# Side-chain chemistry at the surface of a DUF985 protein

How can a small helical protein grip a surface that mixes greasy rings with charged groups? This site on a DUF985 domain-containing protein from Opitutae posed that problem: its aromatic side chains lay beside acidic ones, which are costly to bury without polar partners. All structures and binding outcomes here were computed, not measured.

Target sequence: MLWEQEVESSNLSVPTIFSSVTAEEVRDKLGLEPHPEGGWFRRTYQSEECLHLERGTRFAGTSIYYLLSGEENSVLHCLKSDEIFYYHLGCGLTLHLFDEVGYAKKSLGPDLFNGEEQQIIIEAGTTFAAEPSSRSSWCLISCSVCPGFEFEDFDWGDTHNLIMRFPEHEGLLDRLSKEPHHENS

Starting minibinder, 66 residues: MSEAAERRAKKLLAFLAWKVEKSKGAPELQREMQDMYDEMLELYERGEATDEAIDRMAERLRKYLH

Co-folded model of the target and the binder:
């Protein structure tokens, strides 16, 4: 407890035990490994059943733990399969979705009564990116992909096309792209 | 190598090259991604990127996918 003592309400300054837990401790506890795109992850499920789709054979489903911190993000992309995000711990995750209707921002997090969801479904073909809701913290989630994820199901977002369609989001799109344009680069 | 296998190989190479770039902060992981890229590129350049070779590389890559 103890470093957040406030006189305004009650003796209950609730320093959360989670605010003292580091990303490193979560990573070590869950046996996560470095992700090539940043962050830490582990595939925890891969179905034994396969589906024989027109695009090829796939596992019926796959799932991972995924830990993101700071400026790490899931880059603009889409999948040929549905993806479900599940909140677990930390600051939460902000999802940026782009489709034929427009831009939508969704918050994956613990605060059910303040606009956050603990499960978000992204339908196949939706272009999206995701980032920790706080750049000074971390977020632990799970991702499930159904049918299971293979490299052929992944396509990078077409950042040029997206900026043409959503010029008011150019800065966001550039930052979340495959090859972001950094101010100091 | 069939036209379909060539398209698969090109996409896999692009995906691996991106993984190499994004893993700059983890040298051991970057070396693994680079090895996979180099192996796949050699197969592709020799016209040996068959569906079977691509499937074997995809199996290795699964450890590093969402």
């Amino acid at each position: 407890m103890l470093w957040e003592q406030e006189v305004e309400s009650s003796n209950l300054s609730v320093p959360t035990i989670f605010s003292s837990v580091t990303a490193e401790e979560v990573r070590d506890k869950l046996g996560l490994e470095p992700h090539p795109e940043g962050g830490w992850f582990r595939r925890t499920y891969q179905s034994e059943e396969c589906l024989h789709l027109e695009r090829g054979t796939r596992f019926a489903g796959t799932s991972i733990y995924y830990l993101l911190s700071g400026e790490e993000n899931s880059v603009l992309h889409c999948l040929k399969s549905d993806e479900i995000f599940y909140y677990h711990l930390g600051c939460g995750l902000t999802l940026h979705l782009f489709d034929e209707v427009g831009y939508a921002k969704k918050s994956l997090g613990p605060d059910l009564f303040n606009g956050e969801e603990q499960q978000i479904i992204i339908e196949a073909g939706t272009t999206f990116a995701a980032e920790p809701s706080s750049r000074s913290s971390w977020c632990l989630i799970s991702c499930s992909v159904c049918p299971g994820f293979e490299f052929e199901d992944f396509d990078w977002g077409d950042t040029h096309n997206l900026i043409m369609r959503f010029p008011e989001h150019e800065g966001l799109l550039d930052r979340l792209s495959k090859e972001p344009h950094h101010e100091n680069s | 190598m069939s036209e379909a296998a060539e398209r698969r190989a090109k996409k896999l190479l692009a995906f691996l090259a991106w993984k190499v770039e994004k893993s700059k902060g983890a040298p051991e992981l970057q070396r693994e991604m680079q090895d996979m890229y180099d192996e796949m590129l050699e197969l592709y350049e020799r016209g040996e990127a068959t569906d079977e070779a691509i499937d074997r590389m995809a199996e290795r890559l699964r450890k590093y996918l969402h």

The binder's first helix lay against target F151, F154 and W156 and ran on toward the target loop containing P36 and E37. Its second helix also met that loop, while its third helix and tail reached target E150, F149 and the neighbouring strands. Each design was built on and compared with the current lead, initially the starting sequence. Substitutions always refer to the binder.

## 1. R8→Y

The predicted effect of R8→Y was weaker binding. In the first helix, R8 had formed a salt bridge with target E152, which a neutral tyrosine cannot reproduce. Losing the charge pair was a plausible cause, but the variant could not be placed reliably enough to tell. The starting sequence remained the current lead.

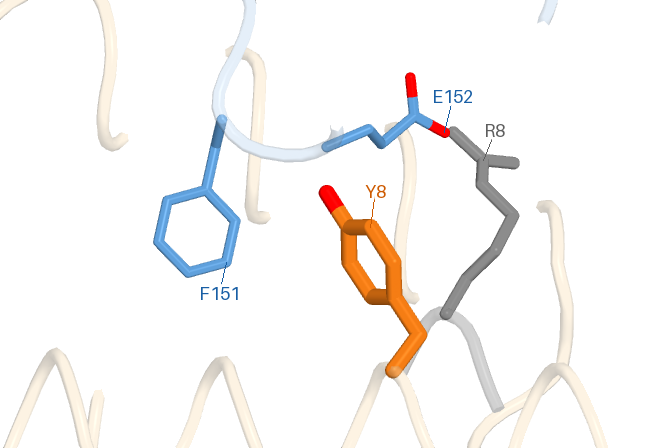
R8→Y beside target F151 and E152, with the old side chain gray, the new one orange and target residues blue. Only one of the repeated predictions is pictured each time, with dashes for its possible hydrogen bonds; the text counts only contacts that most of the models share.

## 2. L65→F

Binding was evaluated for L65→F, which was predicted neither to help nor to hurt. In the binder's tail, leucine had rested against target F149 and E150, whereas phenylalanine lay against target P36 and F41. One patch of packing was apparently traded for another of similar worth. Leucine was kept.

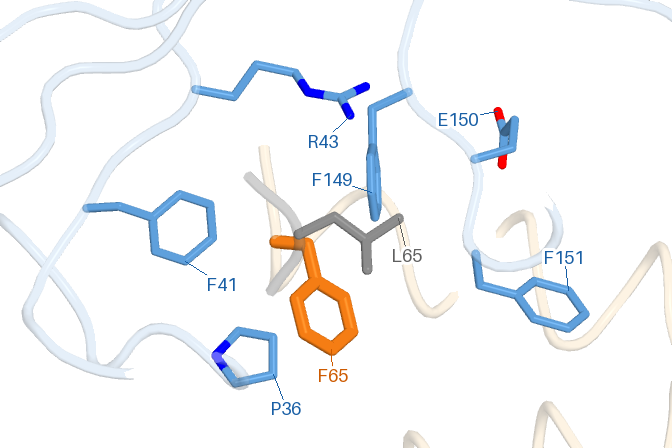
L65→F among target P36, F41, F149 and E150.

## 3. F15→P/S23→D

The modelled interaction between the target and the F15→P/S23→D variant suffered greatly. Both positions belonged to the first helix. F15 had nestled among target F151, F154 and W156, while S23 had touched target P36 and shared a backbone hydrogen bond with it.

The variant's position on the target was uncertain. Proline removes the aromatic ring and tends to break helices, and aspartate brings negative charge toward an acidic loop. Either could have been responsible, and neither was retained.

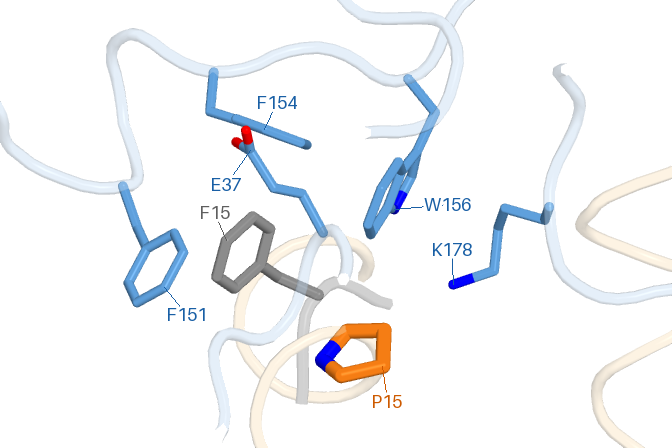
F15→P with target F151, F154 and W156.

## 4. H66→W

The short version for H66→W: better predicted binding. The terminal histidine had contacted target I64, Y66 and F149, with a backbone hydrogen bond to target R43. Tryptophan preserved these, reached target E83, and both touched and hydrogen-bonded to target H35. Its larger ring may have filled this partly hydrophobic pocket more fully while still offering a polar NH. This design became the current lead.

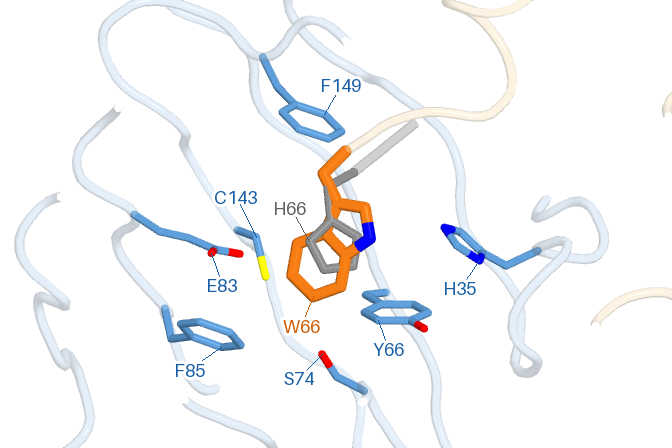
H66→W among target H35, Y66, E83 and F149.

## 5. W18→Y/K19→M

The expected effect of W18→Y/K19→M, in the first helix, was stronger binding. W18 had lain against target E37, V75, F154 and W156. Tyrosine gave up F154 but added a hydrogen bond to E37. Methionine lost the lysine's salt bridge to E37, kept its contact with target P36 and added target H35. Elsewhere, binder Y64 gained a backbone hydrogen bond to H35.

Tyrosine may have taken over as the polar partner of E37, leaving methionine to cover the loop, although their contributions could not be separated. Both were carried forward.

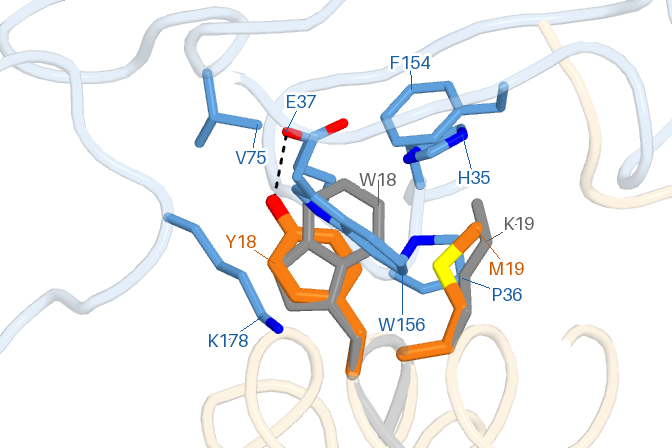
W18→Y/K19→M near target H35, P36, E37, V75 and W156.

## 6. K22→R

When binding was evaluated for K22→R, the prediction was that it helped. Late in the first helix, lysine had simply leaned on target E37. Arginine did so too, but also hydrogen-bonded to the backbone of target E37 and N73. Its broad guanidinium group, which donates hydrogen bonds in several directions, probably tied these loops to the binder.

Binder A14 also came against target W156, while binder L61 left target F151. The current lead now included R22.

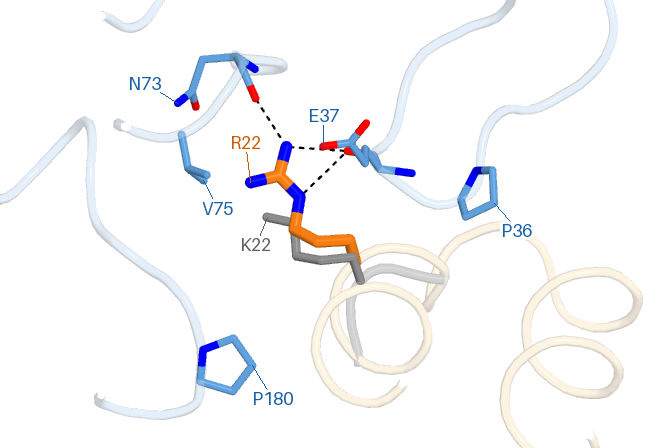
K22→R beside target P36, E37 and N73.

## 7. A14→F

The interaction between the target and the A14→F variant was predicted to suffer badly. Like alanine, the phenylalanine in the first helix touched target W156, and it found no new partner. Far away, binder W66 lost its packing against target Y66, F85 and C143. The bulky ring may have shifted the whole binder, so that an apparently local change disturbed the tail. Alanine stayed.

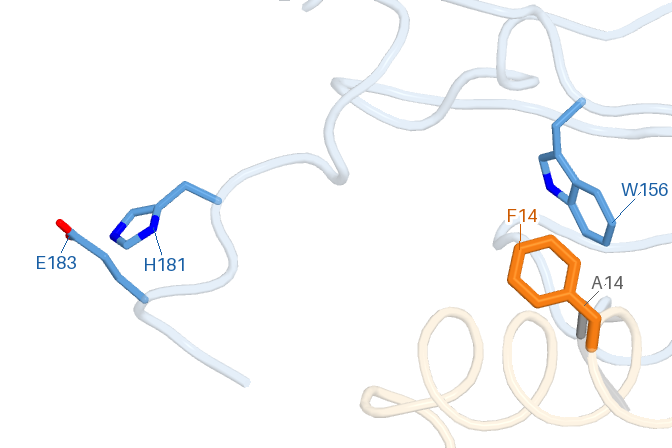
A14→F next to target W156, H181 and E183.

## 8. R62→W

In short, R62→W meant worse predicted binding. From the third helix, arginine had packed against target F59 and E150 and formed a salt bridge with E150. Tryptophan kept F59, reached target R43, Q46 and T62, and made hydrogen bonds to R43 and Q46. However, the salt bridge disappeared, and binder I54 left target F151. The new contacts apparently did not repay these losses, and the substitution was dropped.

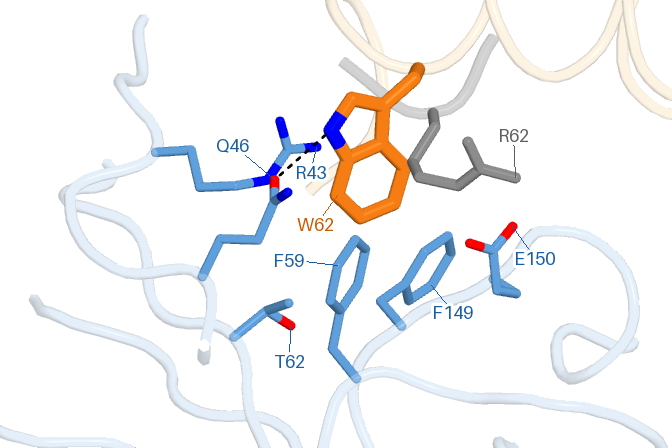
R62→W among target R43, Q46, F59, T62 and E150.

## 9. R62→N

Binding was expected to weaken with R62→N. The short, neutral asparagine only grazed target R43, F149 and E150, replacing neither the arginine's packing nor its salt bridge. With a large and a small neutral residue both faring worse, the simplest inference was that this position needed reach and positive charge toward E150. R62 remained.

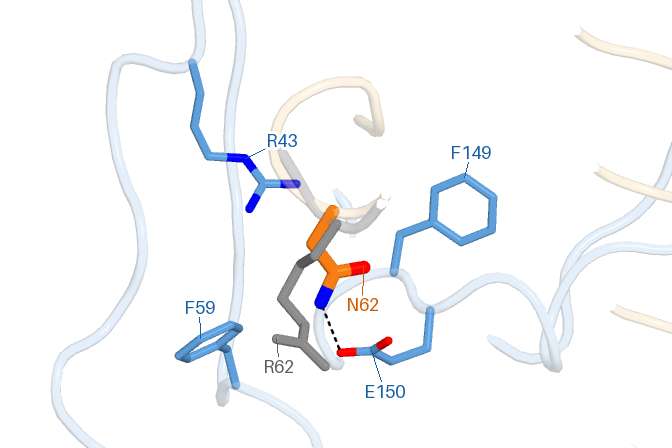
R62→N near target R43, F59, F149 and E150.

## 10. A26→L

Evaluation of A26→L predicted that it would hurt binding severely. Alanine, in the loop after the first helix, had no lasting target contact. Leucine reached target P34 and H182, but binder R22 lost its hydrogen bond to target N73, and binder K11 lost one to target E152. Like charges also drew together: binder K11 with target K80, and binder E21 with target E179. The added bulk may have nudged the helix out of place. It was not kept.

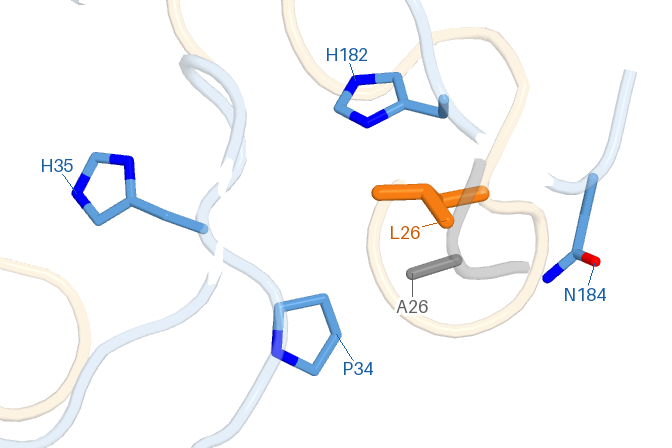
A26→L beside target P34, H35 and H182.

## 11. Y64→I

In the prediction, the interaction between the target and the Y64→I variant suffered heavily. At the end of the third helix, tyrosine had covered target P36 and made a backbone hydrogen bond to target H35. Isoleucine merely brushed target F41, and the hydrogen bonds from binder Y18 to target E37 and binder L65 to target R43 vanished. A flat ring stacks well on proline, which a shorter, branched side chain probably could not imitate. Tyrosine was retained.

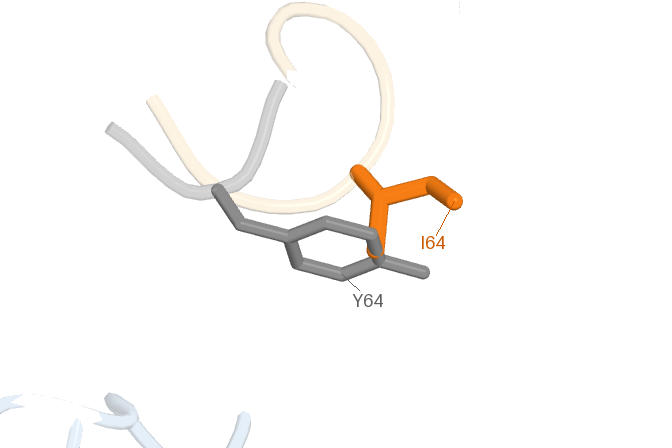
Y64→I, with the old binder laid onto the new pose and no target residue close enough to be drawn.

## 12. A5→L/W66→H

The brief verdict on A5→L/W66→H: likely no change. Position 5, early in the first helix, made no persistent target contact with either side chain. In the current lead, W66 had packed against target I64, Y66, F85 and C143 and hydrogen-bonded to target E37, R43 and T62. Histidine kept the I64, Y66 and T62 contacts and added a hydrogen bond to target E83.

That bond may have offset the lost packing, or L5 may have helped indirectly. The advantage of tryptophan in design 4 therefore seemed to depend on context. The current lead was unchanged.

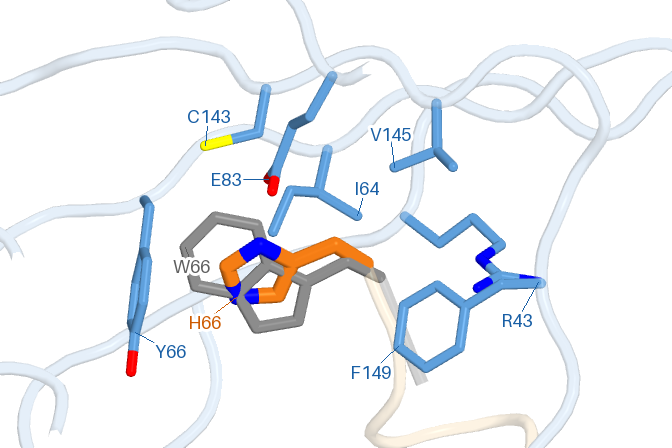
W66→H among target R43, I64, Y66, E83 and C143.

## 13. R22→N/L65→F

The predicted effect of R22→N/L65→F was much weaker binding. Asparagine lost the arginine's hydrogen bonds to target E37 and N73 and only skimmed target K178 and E179. Binder Y18 and S23 also lost their hydrogen bonds to target E37 and P36, respectively. Phenylalanine kept target F149 and R43, exchanging E150 for P36.

Since L65→F alone had been neutral in an earlier background, R22→N was the likelier cause, though this was not isolated. Neither substitution went forward.

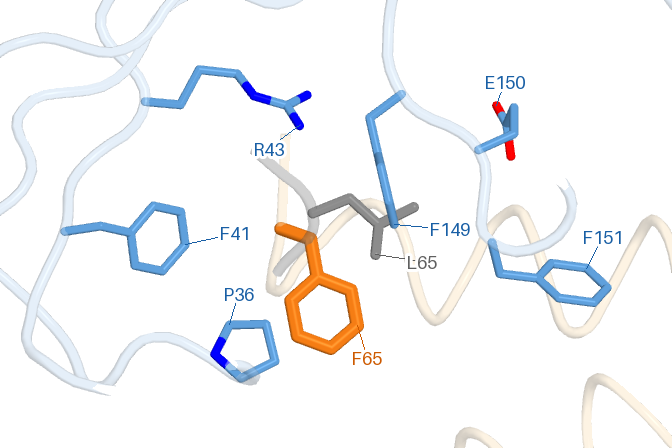
L65→F with target P36, R43, F149 and E150.

## 14. M33→F

Binding was assessed for M33→F, which was expected to hurt it. In the second helix, both side chains rested on target P36, so that contact alone did not explain the result. Binder M19 and R22, however, lost their contacts with target E37. The rigid ring may have fitted this loop less well than flexible methionine, which was kept.

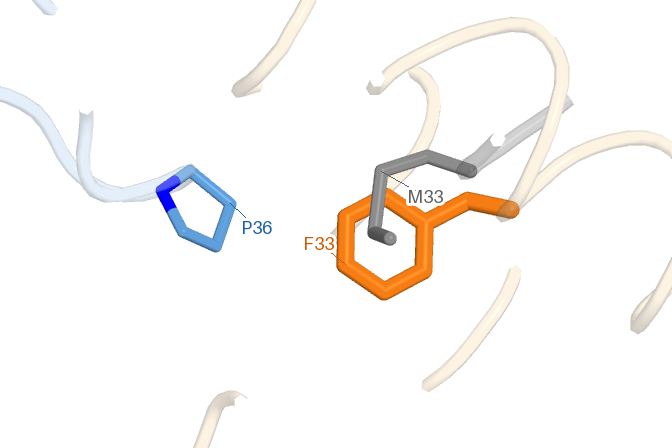
M33→F against target P36.

## 15. R22→D

The computed interaction between the target and the R22→D variant suffered sharply. Aspartate touched target P36 and E37 but lost the hydrogen bonds to the backbone of E37 and N73, and binder A14 left target W156. A carboxylate cannot donate those bonds and would probably be repelled by E37. Together with the lysine and asparagine results, this suggested a need for a long, positively charged donor. R22 stayed.

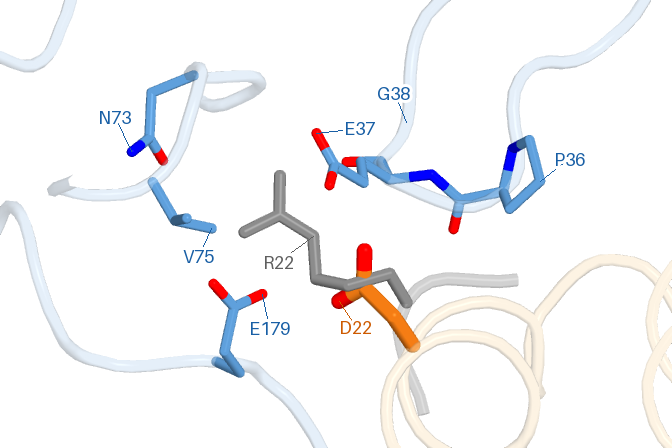
R22→D near target P36, E37 and N73.

## What this target wants from a binder

The best design overall was design 6, carrying W18→Y/K19→M/K22→R/H66→W. It had a confidently modelled interface and was predicted to bind far better than the start.

Final sequence: MSEAAERRAKKLLAFLAYMVERSKGAPELQREMQDMYDEMLELYERGEATDEAIDRMAERLRKYLW

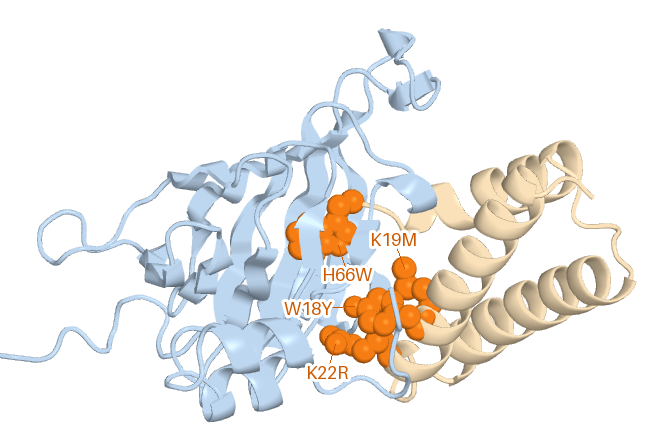
The whole final complex, with the target pale blue, the binder pale orange and side chains that differ from the start as orange spheres.

The predictions favored a hydrophobic core edged with well-placed polar partners. Binder L12, F15, I54 and A58 covered target F151, although none was tested alone. Around target P36 and E37, the preferred binder residues were aromatic Y64, flexible M33, the Y18 and M19 pair, and the long hydrogen-bond donor R22. Positive charge was favored at binder positions 8 and 62, facing target E152 and E150. The tail was more tolerant, accepting leucine or phenylalanine at 65 and tryptophan or, in one context, histidine at 66.

The predictions argued against bulk at binder positions 14 and 26, short or acidic side chains at 22, and the combination of proline at 15 with aspartate at 23. New contacts were generally not favored when they came at the expense of the existing salt bridges or the hydrogen bonds around target E37.